# Reading the interface of a minibinder and a sigma factor

The target is a sigma-70 family RNA polymerase sigma factor from Planctomycetota.

Target sequence: MIEDELLKWKFKRGSKDALQRIYEKYLDYLLTLAMALLNDAGSAEDVVHDVFVNFAKSAGQFKLAGSLKGYLATAVCNRARDQMRANRRQPARLDESDPAISGSDDPEQSVIYSEESQRLNDAVAQLPQQQREVVVLHLKGEMKFREIAELQGESVNTILGRYRYGLNKLRSILSAEGGLRW

Starting binder: MSIIEEFIELIDEYIKIVDEILGISDDDDDDDKDDKLLEKFEKMDDLQKKVKKINKLVFKSEFRKKR

In silico complex, binder last:
């Protein structure tokens, strides 16, 4: 996209306007990805915030080659992986730090289709990480499989295989009404 | 038809196309392989657009509702 190429060029040169426009352009997109990966609104917001903070610090070393969208989506995936690893290591801490806010369903925020939204988010969360990333990046991230393959350092056929298996599992979960079986 | 049922139908279409692509990739002797692959990836792009509409309806997040 011509706009993204200009924004990258200005950002690399230190333009605060370019940084702000990139933030405004990609905020909702990255939150959607992070929410699909983490299934927790607070964690998704934290991940996206950290991604933009690190992105802002990278201006002098930012490489102009490649997709701005792909770069940011990859950063969200990497930060989300780190968040999930940290959560597994300190689960009791998360329970006590934010019991009324953290990870709780807010019925008013999900009024329309809240039950179906929760089922889909929960089903995606049950996918193995490598399959979940491909499914999320393609379906929510609007990325083509070649782009995902480049970002993950894999062949397109490997990415398609992960996608196929992830979709089969997702279909099984949704068809069984959140079941543990087919 | 519910939104989850629509999503499952799109998943089924995706799986069918992915299986077709992987079948082509296993046959390196086909002279028109590139044209067949292009056609299948174009169908995947069309499906991706359909899923985008459903994602907005199903994953309707209220992040901007402020905490």
């Amino acid at each position: 996209m011509i706009e993204d190429e200009l924004l990258k060029w200005k950002f690399k040169r230190g333009s605060k306007d370019a940084l702000q426009r990139i933030y405004e352009k990609y905020l909702d997109y990255l939150l959607t990805l992070a929410m699909a990966l983490l299934n927790d609104a607070g964690s998704a917001e934290d991940v996206v915030h950290d991604v933009f903070v690190n992105f802002a610090k990278s201006a002098g070393q930012f490489k102009l080659a490649g997709s701005l969208k792909g770069y940011l989506a990859t950063a969200v995936c990497n930060r989300a992986r780190d968040q999930m690893r940290a959560n597994r290591r300190q689960p009791a801490r998360l329970d006590e730090s934010d019991p009324a806010i953290s990870g709780s369903d807010d019925p008013e925020q999900s009024v329309i289709y809240s039950e179906e939204s929760q089922r889909l988010n929960d089903a995606v969360a049950q996918l193995p990480q490598q399959q979940r990333e491909v499914v999320v990046l393609h379906l929510k991230g609007e990325m083509k499989f070649r782009e995902i393959a480049e970002l993950q350092g894999e062949s397109v056929n490997t990415i398609l295989g992960r996608y196929r298996y992830g979709l089969n599992k997702l279909r099984s979960i949704l068809s069984a009404e959140g079941g543990l079986r087919w | 038809m519910s939104i989850i049922e629509e999503f499952i139908e799109l998943i089924d279409e995706y799986i069918k196309i992915v299986d077709e692509i992987l079948g082509i990739s296993d046959d390196d002797d086909d002279d028109d392989k590139d044209d067949k692959l292009l056609e299948k990836f174009e169908k995947m792009d069309d499906l991706q657009k359909k899923v985008k509409k459903i994602n907005k309806l199903v994953f309707k997040s209220e992040f901007r509702k402020k905490r």

All structures and effects on binding here are computed rather than measured.

## Charged contacts and the binder's tail

Q: Do D19R, F41M, F63L and K65D together give better predicted affinity than the starting design, our first baseline?

A: No, predicted affinity is poorer. In binder helix 1, D19 forms a salt bridge with target R164, and arginine puts like charges together instead. Binder M41 loses a faint contact, tail residue 63 moves from target L31 to V111, and position 65 stays unengaged. Repulsion is a plausible cause, though no change is tested alone.

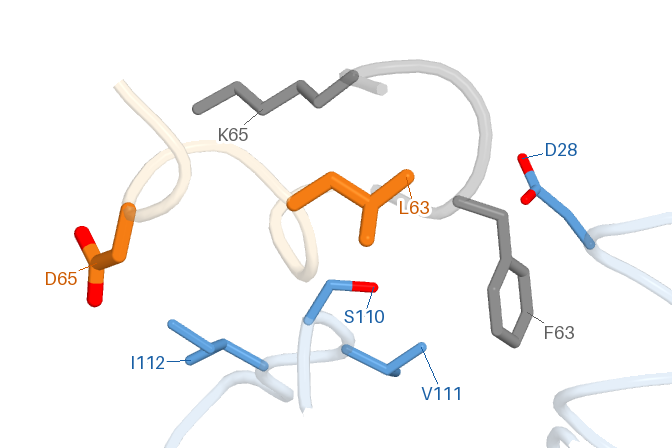
F63L and K65D with target D28, S110, V111 and I112, the old binder overlaid on the new pose, with old side chains gray, new ones orange and target residues blue. These views use one predicted model apiece and draw its polar contacts as dashes; the text follows the consensus of the predictions, so the two can differ.

Q: Would dropping D45S from the panel mean missing a better predicted binder?

A: No, drop it; modelled binding declines. D45, in binder helix 2, pairs with target K144, which a short, neutral serine cannot do. Hydrogen bonds from binder S25 to target N157 and from binder Q48 to the target M143 backbone also disappear.

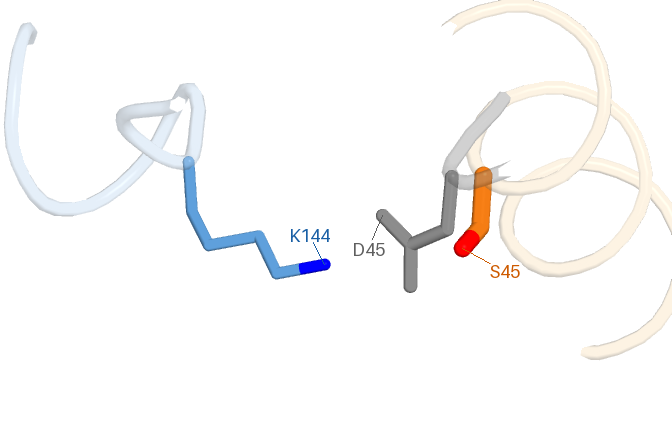
D45S with target K144.

Q: So if I introduce K65G, does predicted binding go down?

A: No, it holds steady. Neither residue makes lasting contact from the binder's tail, so there seems little to lose. A tie leaves the baseline in place.

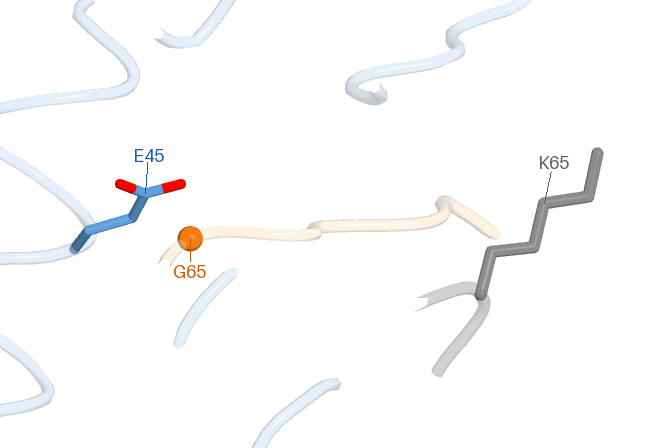
K65G with target E45, the old binder overlaid on the new pose.

## Helix 2 and the loop beyond it

Q: Does V51I give better predicted affinity than the baseline has?

A: No, it comes out poorer. Both side chains rest against target L139, but nearby binder Q48 loses its packing with target E142 and its bond to the M143 backbone. The extra carbon may nudge a closely fitted helix out of position.

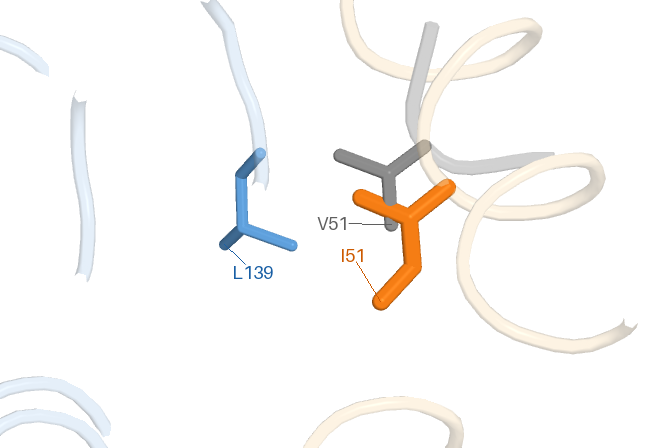
V51I with target L139.

Q: Suppose I leave out R67V. Would I miss a better binder?

A: No, it is predicted to bind about the same. The binder's last residue has no stable partner either way. Binder S25 again loses its hydrogen bond to target N157, this time without penalty, suggesting that the bond matters little.

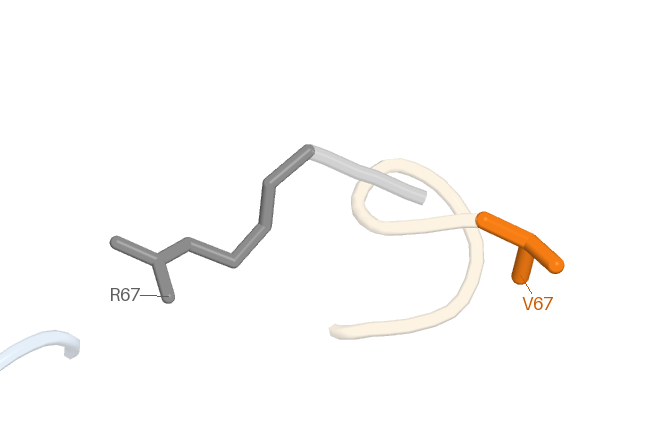
R67V, the old binder overlaid on the new pose, with no target residue near enough to draw.

Q: If I introduce F41I, does computed binding go down?

A: Yes, it drops. Binder F41, in helix 2, only grazes target F145, V156 and L160, and isoleucine keeps no steady hold on them. The larger ring may shelter this hydrophobic patch better than its faint contacts suggest.

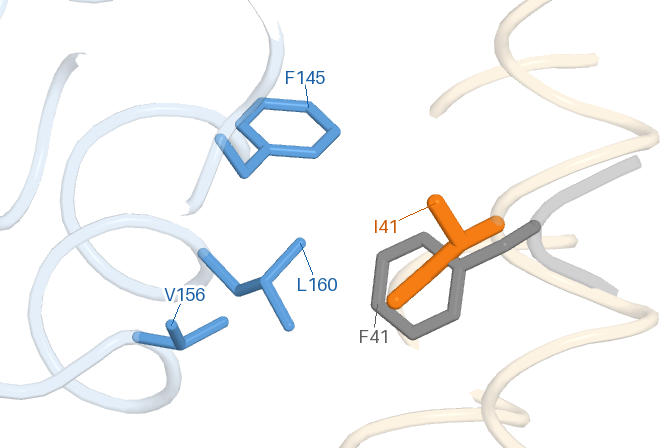
F41I with target F145, V156 and L160.

Q: Does Q48T improve on the baseline's predicted affinity?

A: No, it weakens it. Binder Q48 hydrogen-bonds to the target backbone at H138, E142 and M143, whereas the shorter threonine reaches only H138. Binder Y14 also loses its hold on target H138. Some packing is gained elsewhere, apparently too little to replace this polar network.

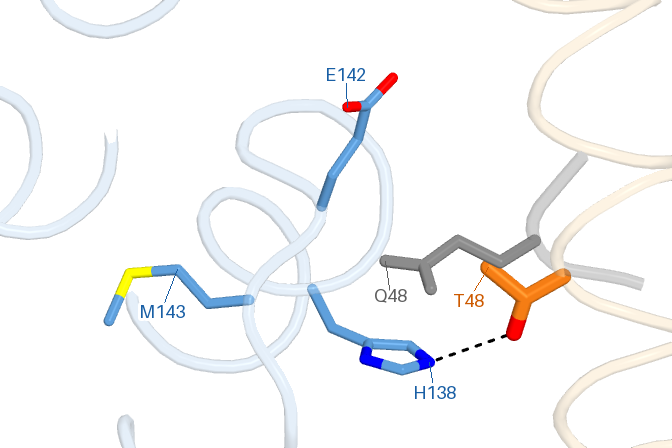
Q48T with target H138, E142 and M143.

## The face of helix 1 and the far end of helix 2

Q: Would skipping the variant with I8N, I15K, L22V and R64F mean missing a better binder?

A: No, skip it; predicted binding falls sharply. Along helix 1, binder I8 covers target L174, I15 meets target L167 and N168, and L22 meets target N157 and L160. Afterwards, N8 shifts to target R171 and V22 merely brushes target R164, although K15 keeps target L167 and hydrogen-bonds to N168. Binder position 64 stays free. Erosion of the hydrophobic face is the likely shared cause.

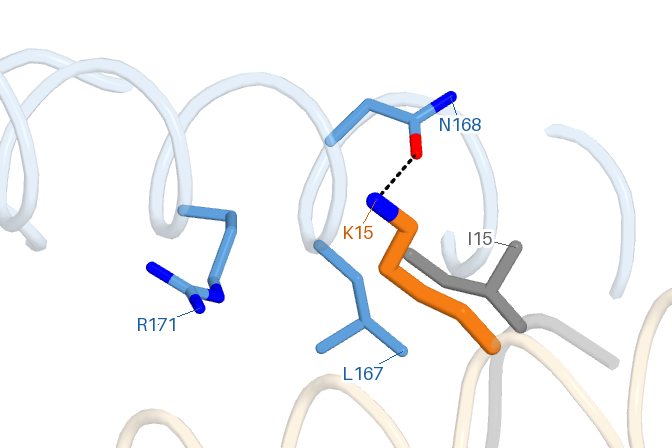
I15K with target L167, N168 and R171.

Q: So does F59V lower modelled binding?

A: No, it stays about level. Late in binder helix 2, neither side chain holds the target steadily in these poses, which may be why this ring is dispensable.

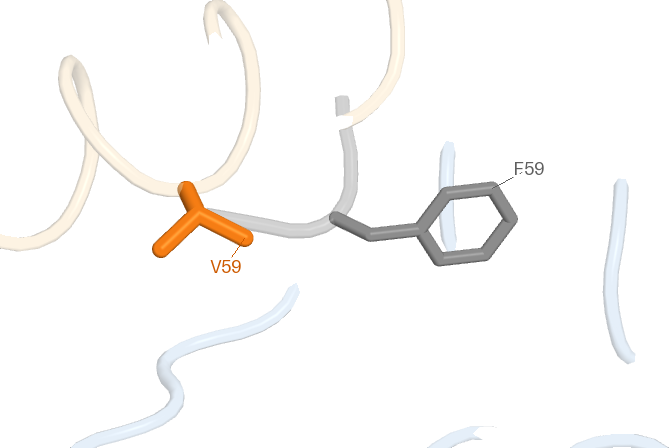
F59V, the old binder overlaid on the new pose, with no target residue near enough to draw.

Q: Do L57F, V58H, K60N and E62L give better affinity than the baseline has?

A: No, predicted affinity is about equal. Binder L57 and V58 only skim the target to begin with. H58 now lies against target Y113 and bonds through its backbone to target S117, which binder L62 also touches, while F57 and N60 find no partner. The added contacts bring no evident benefit.

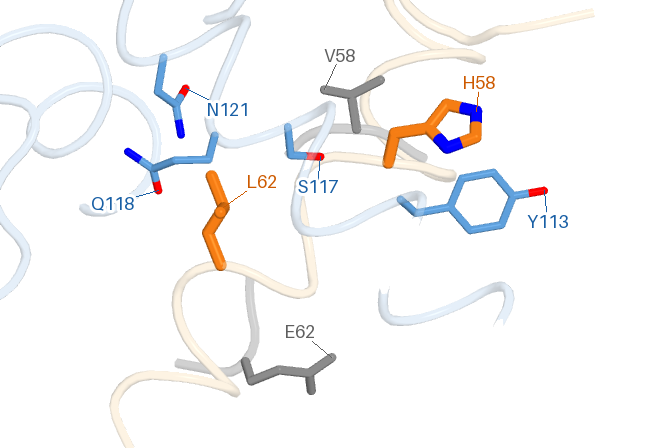
E62L and V58H with target Y113, S117, Q118 and N121, the old binder overlaid on the new pose.

## Around target H138 to F145, and the binder's tail

Q: If I set aside the combination of D12S, Q48H, F59L and R64H, do I miss a better binder?

A: No, expected binding declines. Binder position 12 trades its salt bridge with target R171 for a hydrogen bond. H48 touches target L139 and E142 but lacks glutamine's backbone bonds, and binder D45 loses its bridge to target K144. L59 picks up target T32, while H64 stays free. The lost polar links probably outweigh that gain, though their costs cannot be separated.

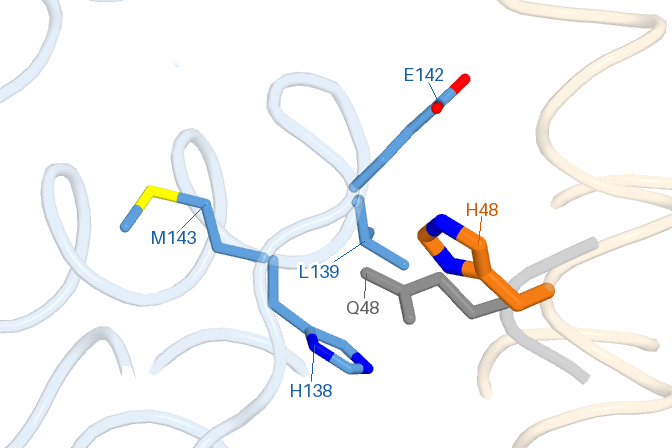
Q48H with target H138, L139, E142 and M143.

Q: If I introduce M44L, does predicted binding go down?

A: No, it goes up, and this variant becomes the baseline. Leucine in helix 2 sits against target F145 as methionine does, but neighboring binder F41 now settles onto target V156 and L160. The branched, less flexible side chain may organize this hydrophobic cluster, even though binder V18 loses target Y163 and binder L22 loses target L160.

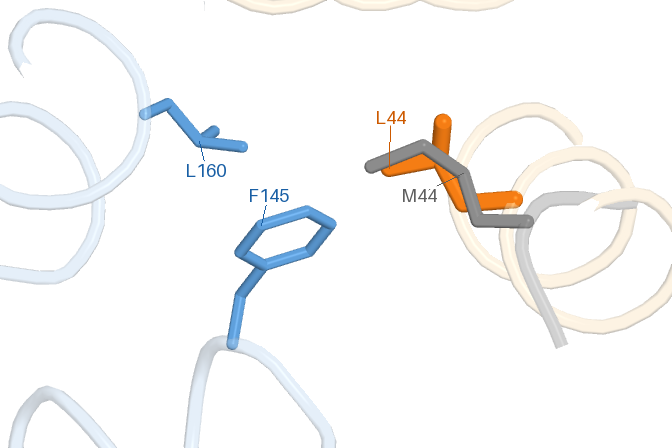
M44L with target F145 and L160.

Q: Does adding E62D give better predicted affinity than this new baseline has?

A: No, about equal. The change shortens a binder tail residue while keeping its charge, and neither version steadily engages the target.

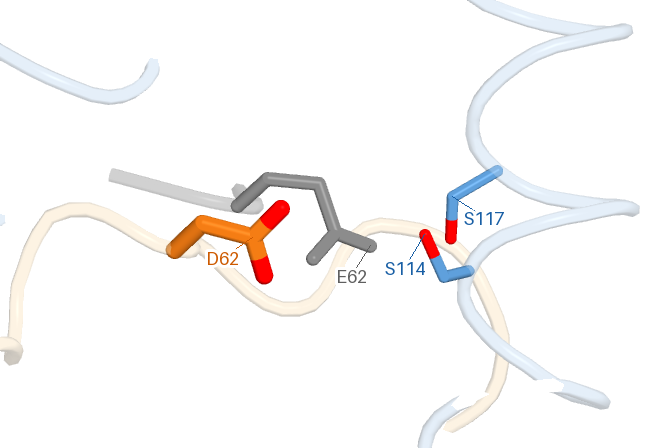
E62D with target S114 and S117.

## Both helices along the target surface

Q: Would dropping the variant with V18I, L22F, S25Q and F59A mean missing a better binder?

A: Yes, keep it; it is predicted to bind better, and all four changes join the baseline. In helix 1, binder position 18 extends its reach from target L160 to Y163 and R164 as well. F22 adds target L160 and G161 to the N157 contact, and Q25 preserves the hydrogen bond to target N157. Glycine has no side chain, so target G161 plausibly leaves room for a ring.

Meanwhile, A59 gives up contacts with target L120 and K140 that binder F59 makes in the M44L baseline. Fuller packing by helix 1 is the likeliest source of the gain, but no single change can claim it.

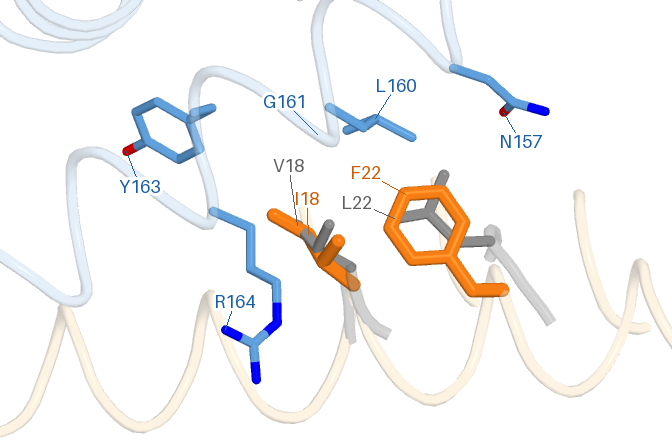
V18I and L22F with target N157, L160, G161, Y163 and R164.

Q: So if I introduce I18E, L44K, Q48V and K52L, does binding go down?

A: Yes, predicted binding drops steeply. The binder cannot be placed reliably, so only the old contacts offer clues. Charges replace binder I18 and L44, which cover hydrophobic target L160 and F145. Nonpolar side chains replace binder Q48, which bonds to the target backbone, and K52, which lies beside acidic target E142. Any of these mismatches could contribute.

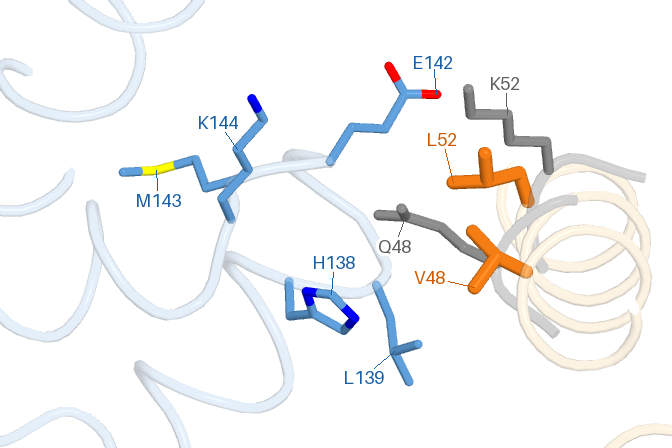
Q48V and K52L with target H138, L139, E142, M143 and K144.

Q: Do E5Q, F7L, I11V and Q48H improve on the baseline's affinity?

A: No, computed affinity is about equal, so the baseline stays. Binder position 5 hardly participates. L7 keeps target L120 but loses L139, L170 and L174, and V11 also loses target L170. The contacts do not explain why this is tolerated. Unlike in the earlier histidine variant, binder H48 bonds to the target H138 backbone, so its fit seems to depend on context.

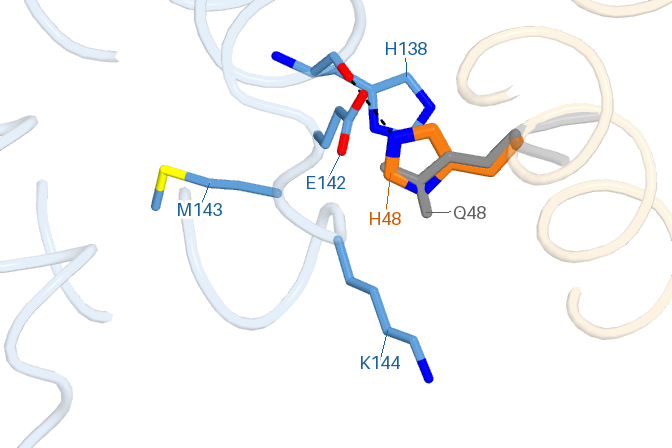
Q48H with target H138, E142, M143 and K144.

Q: Would I miss a better binder by omitting the variant with I3L, I21D, D45N and K52E?

A: No, omit it; modelled binding declines. Binder E52 puts a negative charge beside target E142. D21 loses isoleucine's contact with target L160, and binder F22 slips off target N157 and L160. L3 shifts from target Y113 toward L120, while position 45 only grazes target K144 either way. Repulsion and loosened packing are both reasonable suspects.

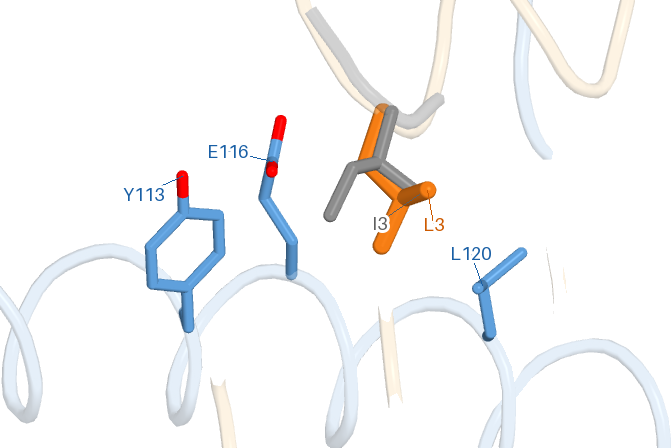
I3L with target Y113, E116 and L120.

## The whole interface

The best design carries V18I, L22F, S25Q, M44L and F59A. It is predicted to bind far better than the start, with a confidently modelled interface.

Final binder: MSIIEEFIELIDEYIKIIDEIFGIQDDDDDDDKDDKLLEKFEKLDDLQKKVKKINKLVAKSEFRKKR

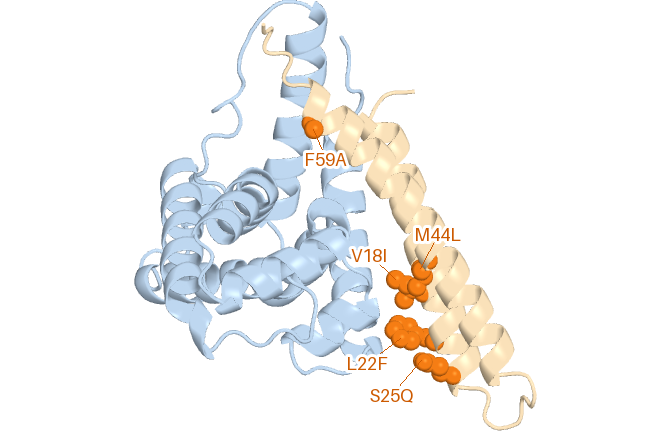
The final complex, with the target pale blue, the binder pale orange and side chains that differ from the start as orange spheres.

The predictions favor a continuous hydrophobic face on binder helix 1. I4, F7, I8, I11 and I15 cover the surface around target L120, L167, L170 and L174, with smaller nonpolar residues tolerated at 7 and 11 in one combination. Bulky I18, I21 and F22 gather around target L160. Alongside, binder Y14 hydrogen-bonds to target H138, and acidic D12 and D19 pair with target R171 and R164.

On helix 2, they favor phenylalanine at 41 and leucine at 44 against target F145, V156 and L160, and a compact valine at 51 against target L139. Position 48 suits a polar side chain long enough to reach the target backbone, with aspartate at 45 near target K144 and lysine at 52 near target E142. Changes confined to binder position 57 onward make little difference. The modelled results argue against polar or charged residues in the hydrophobic patches, short side chains at 48, and like charges facing target R164 or E142.